# Editing a helical minibinder against Antigen 84

The starting design is a 71-residue minibinder that lays two helices against a short stretch of strands and loops on Antigen 84 from Pseudoclavibacter. Every structure and binding outcome here is predicted, and none is measured.

Target sequence: MRHRRFNVRSEDVRTKRFNALKFDGCYDVREVDQFLDQAAAALEGHENGEPDQAQIVTAHEVEAVKFTSRVYERGYSAQEVDVFLEELATALGSYESETGAEGVADA

Starting design: SSPAEQLRALERESERYKAQIQKLFQQLEDLLNNPGAPGYEERAARLEEQIQSLFAKGKATLKKMEAVKAQ

Co-folded model of the target and the binder:
Amino acid sequence: MRHRRFNVRSEDVRTKRFNALKFDGCYDVREVDQFLDQAAAALEGHENGEPDQAQIVTAHEVEAVKFTSRVYERGYSAQEVDVFLEELATALGSYESETGAEGVADA
Amino acid sequence: SSPAEQLRALERESERYKAQIQKLFQQLEDLLNNPGAPGYEERAARLEEQIQSLFAKGKATLKKMEAVKAQ
């Protein structure tokens, strides 16, 4: 497996594993899995040049996503999920900069 | 007792459950790192059962705390 210094690919999202031995400071597994399935499809769309698929999830949506926090239920480490979301947003943002203009002068 | 005293007692109870669960999670993690351990599957099942029992108790405590806060 490559180090995180490379951009995240759809394959990386689909194979990503989080510490699921958490019961506090953790996110709902179903919510995270469902979101990441959509994000993987969006990355795949960018990778294959499929614009409709690529638009399923944007970098902004990754930055804005909120998951239900869990206590007394097993969940994914919130810390690990948050770190991965930053990498994912960076990868999506890189593609979006190549294919579309950000629409503001002072961004 | 007052609602504030009730809430503090429930918070202490919740912290005790979390401490017990943390110990069981550590034991489970150690077991998962030793897949050839004697009685692996039975020990893992026992830990899971204990964890689920404590989860149920912790959730019940949280529900009681919500009820106190709603007064």
């Amino acid at each position: 497996m490559r180090h995180r210094r490379f951009n995240v690919r759809s394959e990386d999202v689909r194979t990503k594993r989080f510490n699921a031995l958490k019961f506090d400071g953790c996110y709902d597994v179903r919510e995270v899995d469902q979101f990441l399935d959509q994000a993987a499809a969006a990355l795949e769309g960018h990778e294959n040049g499929e614009p409709d698929q690529a638009q399923i999830v944007t970098a902004h949506e990754v930055e804005a996503v909120k998951f239900t926090s869990r206590v007394y239920e097993r969940g994914y480490s919130a810390q690990e999920v948050d770190v991965f979301l930053e990498e994912l947003a960076t990868a999506l943002g890189s593609y979006e900069s190549e294919t579309g203009a950000e629409g503001v002068a002072d961004a | 007792s007052s609602p504030a005293e009730q809430l503090r007692a429930l918070e202490r109870e919740s912290e005790r459950y979390k401490a017990q669960i943390q110990k069981l999670f550590q034991q489970l993690e150690d077991l998962l790192n030793n897949p050839g351990a004697p009685g692996y599957e039975e020990r893992a099942a026992r830990l899971e059962e204990q964890i689920q029992s404590l989860f149920a108790k912790g959730k019940a405590t949280l529900k009681k705390m919500e009820a106190v806060k709603a007064q």

The binder's I21 and F55, one from each helix, meet the target's F23 and Y72, while the binder's F25 covers target residues L21 to F23. Salt bridges join binder K18, E48 and K59 to target D24, R74 and E73, respectively.

Each step edits the binder and is compared with the working design, the best so far. Edits carry forward only when they improve on it.

## Step 1: K18L, Q22F, K59W

K18 and K59 both lie against target Y72 and form salt bridges, while Q22 grazes target F23. Making all three hydrophobic is predicted to diminish binding sharply. No reliable pose emerges, perhaps because two charge pairs disappear at once.

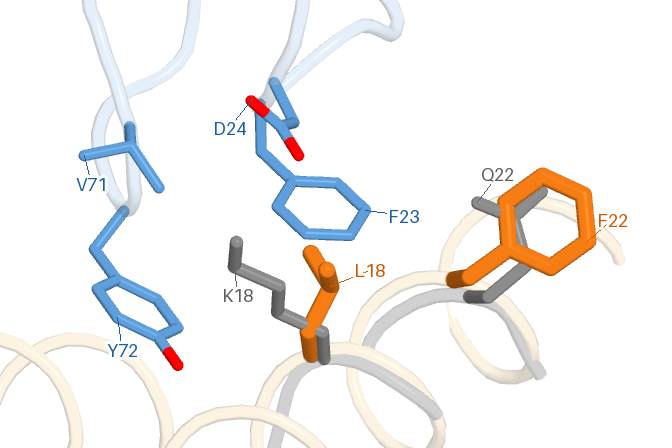
K18L and Q22F near target F23, D24 and Y72, with old side chains gray, new ones orange and target residues blue. Here and below, any dashes link polar atoms that lie close in one sampled model; the text goes by what most predictions agree on, which may be fewer bonds.

## Step 2: F25N, Q52D

F25 rests on target L21, K22 and F23, and Q52 has no lasting contact. The pair is predicted to diminish binding. N25 hydrogen-bonds to the target's K22 backbone and D52 pairs with that lysine's charge, but the binder shifts. Its S14 and Y17 leave target Y72, and its E29 nears target E80, changes that may outweigh the gains here.

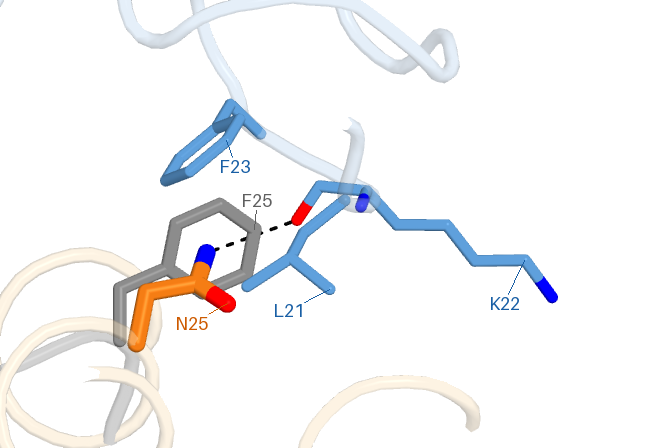
F25N beside target L21, K22 and F23.

## Step 3: K18L, Q22V, F55R

K18 pairs with target D24, Q22 skims target F23, and F55 sits against target F23, Y72 and E73. Binding is predicted to diminish greatly, leaving the placement uncertain. A charged arginine plausibly suits that aromatic patch poorly, though the lost K18 bridge may also matter.

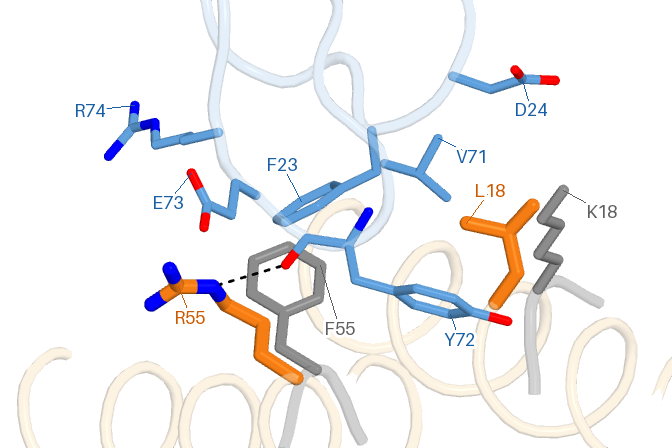
F55R and K18L with target F23, D24, Y72 and E73.

## Step 4: F25N, L62Y

F25 covers target L21 to F23, and L62 touches target V71 and Y72. These edits are predicted to diminish binding severely, with no dependable pose. Since N25 still docks in step 2, suspicion falls on the bulkier tyrosine, though the accompanying edits differ.

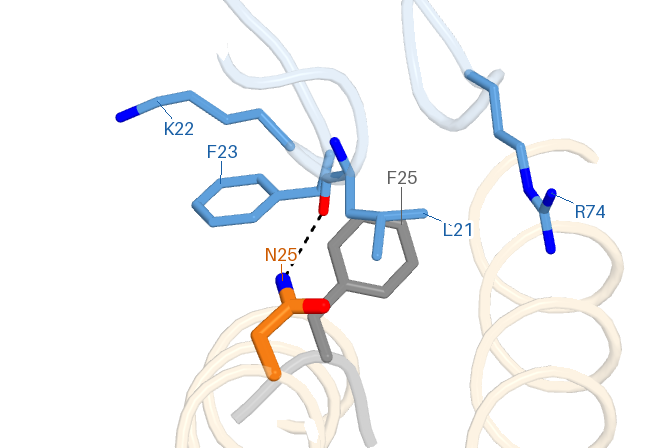
F25N against target L21, K22, F23 and R74.

## Step 5: I21F, F25E

I21 nestles against target F23 and Y72, one turn from F25 and its contact with F23. The prediction is for much diminished binding and an unresolved complex. A ring may crowd position 21, and a carboxylate may be costly to bury at 25.

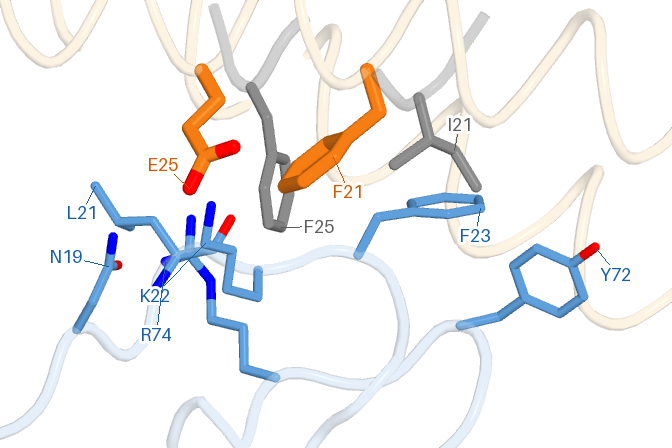
F25E and I21F near target L21, F23 and Y72.

## Step 6: L28D, E48Y, F55I

L28 brushes target L21 and R74, E48 pairs with R74, and F55 lies on the target's aromatic patch. Together the edits are predicted to diminish binding drastically. The binder finds no settled position, and the lost ring, lost bridge and new helical aspartate are all plausible causes.

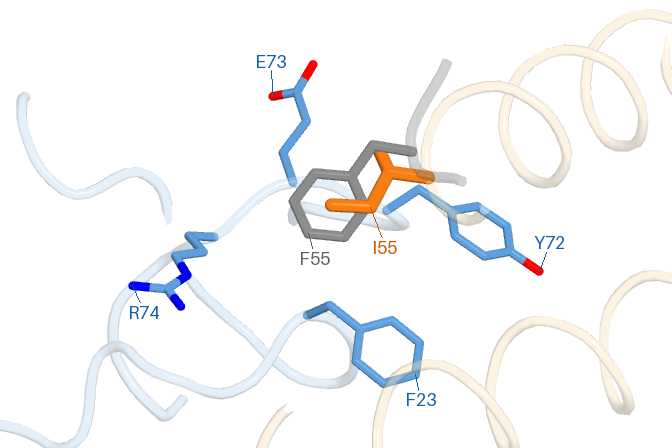
F55I facing target F23, Y72, E73 and R74.

## Step 7: S14Q, F55Y

S14 hydrogen-bonds to target Y72, including its backbone, and F55 contacts the same tyrosine. Modest as they look, these edits are predicted to diminish binding steeply, and the pose becomes unreliable. There may be little room for a longer side chain at 14 or a hydroxyl at 55.

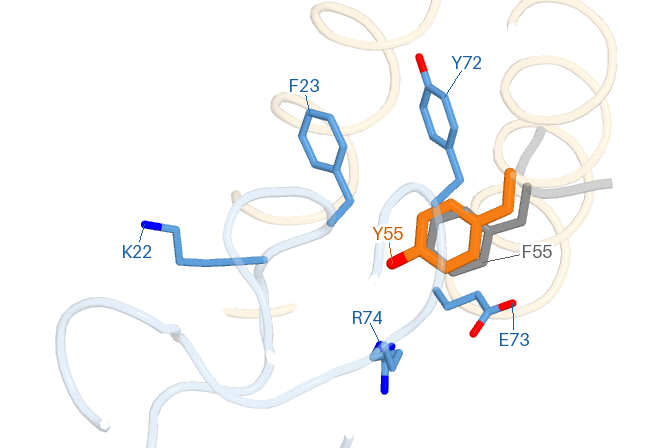
F55Y among target K22, F23, Y72 and E73.

## Step 8: G58V, K59T

G58 just reaches target Y72, while K59 lies along it and pairs with target E73. Predicted binding diminishes greatly, without a credible docking. Valine may fill space that Y72 needs, and adjacent beta-branched residues tend to weaken a helix.

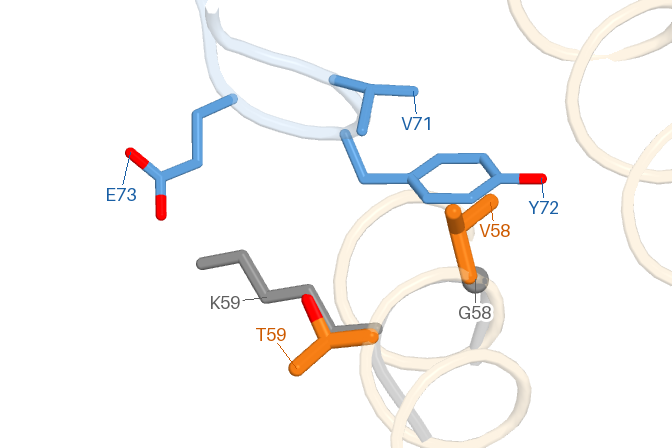
K59T and G58V beside target V71, Y72 and E73.

## Step 9: F25L, E48G

F25 spans target L21 to F23, and E48 holds target R74. This variant is predicted to diminish binding. L25 keeps target L21 and F23 but misses K22, and G48 makes no steady contact. The lost bridge or glycine's flexibility could be responsible, despite new packing by binder Q22 and F55.

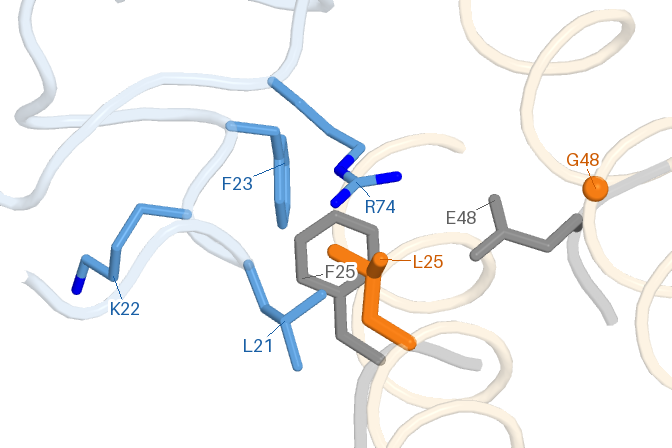
F25L and E48G with target L21, F23 and R74.

## Step 10: S14Q, F25K

S14 bonds to target Y72, and F25 leans on target L21 to F23. A large drop in binding is predicted, with no trustworthy pose. Lysine may be repelled by target K22 and R74, though S14Q is also shared with step 7.

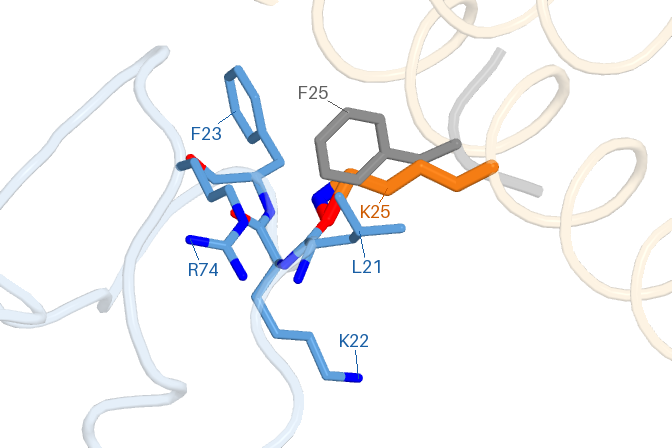
F25K near target L21, K22, F23 and R74.

## Step 11: I21A, F25W, F55N

I21, F25 and F55 all touch target F23. Replacing them together is predicted to diminish binding sharply, and no clear complex forms. Alanine and asparagine probably remove more central packing than tryptophan can restore.

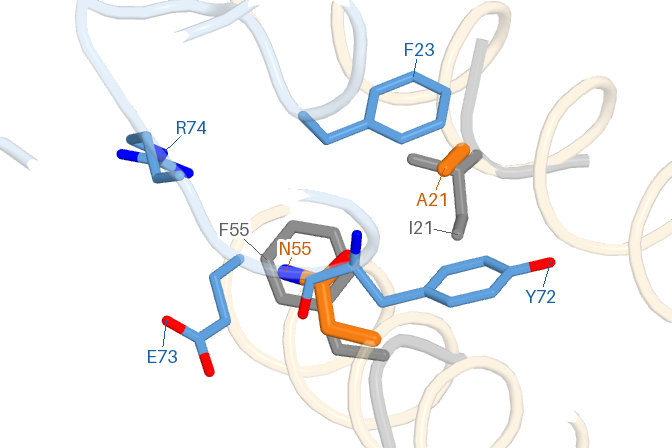
F55N and I21A around target F23 and Y72.

## Step 12: F25N, L32I, E49A

F25 and L32 both touch target L21, while E49 has no steady partner. The combination is predicted to boost binding and becomes the working design. N25 hydrogen-bonds to the target's L21 backbone and R74, and binder F55 adds contact with R74. Neither I32 nor A49 holds the target.

Asparagine's short amide seems suited to this polar strand edge, and alanine favors helices. However, F25N also appears in steps 2 and 4, so its benefit, if any, depends on context.

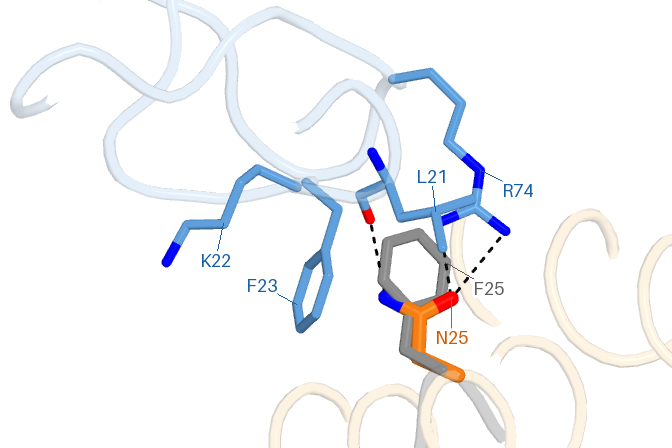
F25N alongside target L21, F23 and R74.

## Step 13: N25Q, I51L

N25 bonds to the target's L21 backbone and R74, and I51 grazes R74. Diminished binding is predicted for this pair. Q25 keeps the R74 bond but trades the backbone bond for packing on target L21 and F23, and binder F55 loses target E73. With L51 still marginal, glutamine's extra length is the likelier cause.

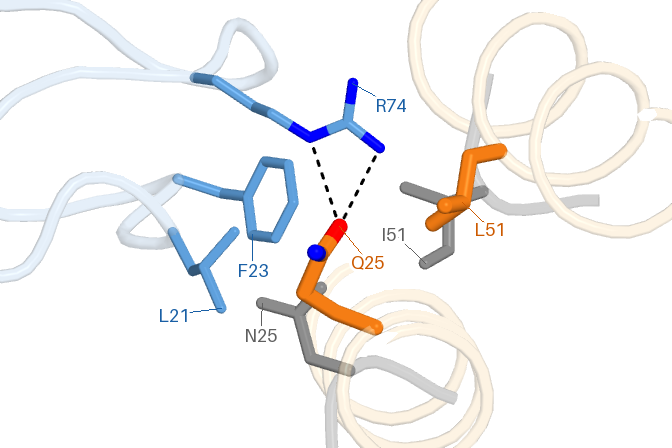
N25Q and I51L near target L21, F23 and R74.

## Step 14: S14V, I21W, L62W

S14, I21 and L62 all contact target Y72. Enlarging them is predicted to diminish binding severely, leaving the pose undetermined. Two tryptophans probably overcrowd the tyrosine's surroundings.

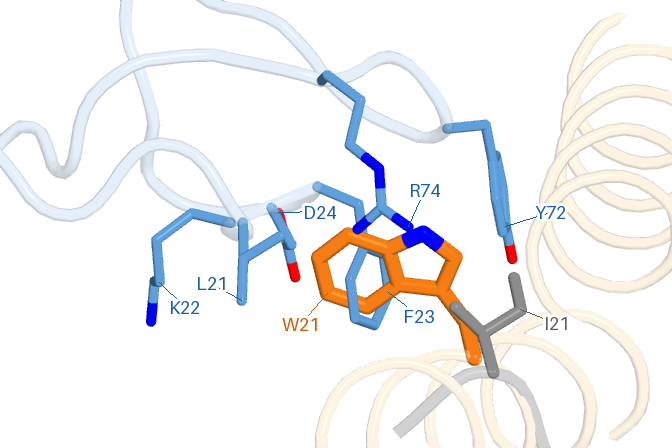
I21W beside target F23, D24 and Y72.

## Step 15: I21T, E29K, E48N

I21 meets target F23 and Y72, E29 lies on target L21, and E48 pairs with target R74. Binding is expected to diminish greatly, and the docking is uncertain. Threonine may weaken central packing, while removing two acids may disfavor a site bearing K22 and R74.

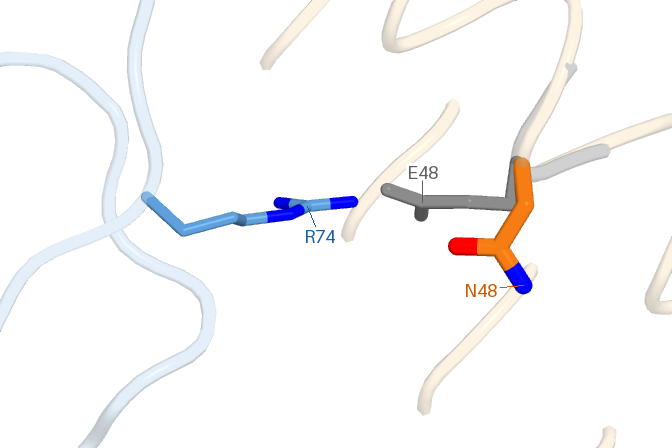
E48N next to target R74.

## Step 16: K18Q, N25Q, L54F

K18 pairs with target D24, N25 bonds to target L21 and R74, and L54 skims target Y72. The edits are predicted to diminish binding sharply. The binder docks differently, with Q18 on target F23, F54 grazing it, and Q25 bonded to the target's V71 backbone. Losing the original polar anchors may allow this rearrangement.

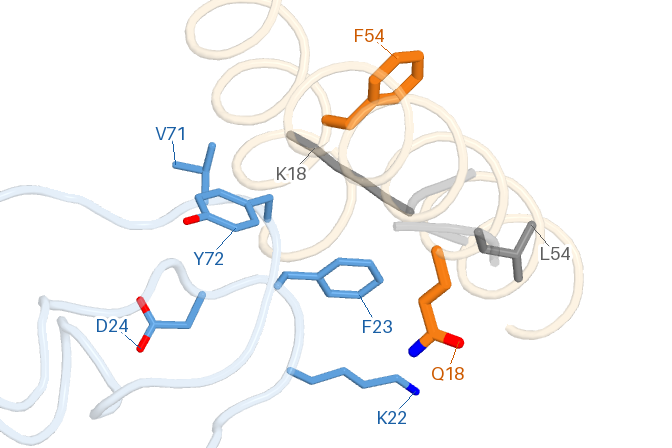
K18Q and L54F near target F23, D24 and Y72.

## Step 17: I21V, F55I

I21 and F55 share target F23 and Y72, with F55 also reaching E73 and R74. Trimming both is predicted to diminish binding greatly, and no pose is convincing. Hydrophobicity alone seems insufficient, so size and shape probably matter.

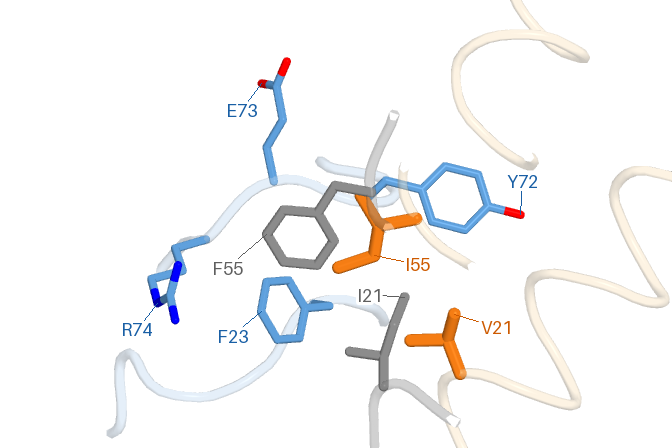
F55I and I21V facing target F23, Y72 and R74.

## Step 18: I21L, Q52D

I21 contacts target F23 and Y72, while Q52 lacks a steady partner. These edits are predicted to boost binding, and both are kept. Binder L21 now lies on target D24 and Y72, D52 forms a salt bridge with target K22, and binder N25 bonds to the K22 backbone. Binder S14 and Y17 release target Y72.

Much of this also happens in step 2, with the opposite outcome, so the bridge alone cannot explain the gain. Leucine may fit this arrangement better, though I32 and A49 are also present now.

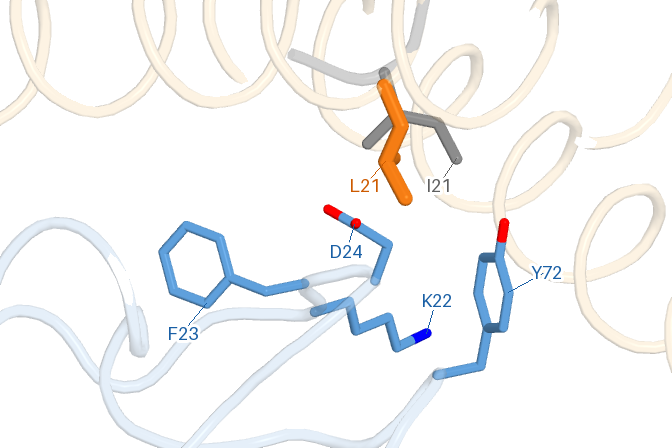
I21L with target K22, F23, D24 and Y72.

## The resulting design

The best design overall comes from step 18 and carries I21L, F25N, L32I, E49A and Q52D. Its interface is confidently modelled, and its predicted binding is far better than the starting design's.

Final sequence: SSPAEQLRALERESERYKAQLQKLNQQLEDLINNPGAPGYEERAARLEAQIDSLFAKGKATLKKMEAVKAQ

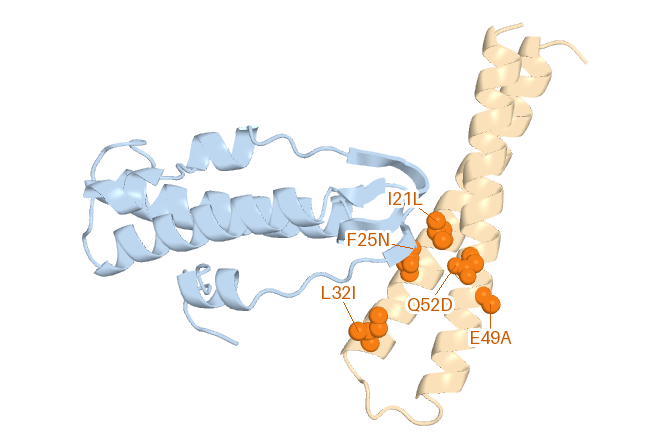
The final complex, with the target pale blue, the binder pale orange and the changed side chains as orange spheres.

## What this target wants

The predictions favor surrounding target Y72 with leucines at binder positions 21 and 62, phenylalanine at 55 and the lysine chain at 59. Every variant replacing F55 fares much worse, although each carries other edits too.

Along the target's other strand, they favor a short amide at binder 25 to bond with the backbone and an acid at 52 to pair with target K22. Binder K18 lies against target D24, while L28, E29 and I32 cover target L21. E29 also bonds to target N19, though it sits near the like-charged target E80.

The predictions discourage aromatic or smaller residues at 21, charge or glutamine at 25, rings at 62, and replacing the lysines at 18 and 59. Because no edit is tested alone, these preferences apply to combinations more firmly than to any single residue.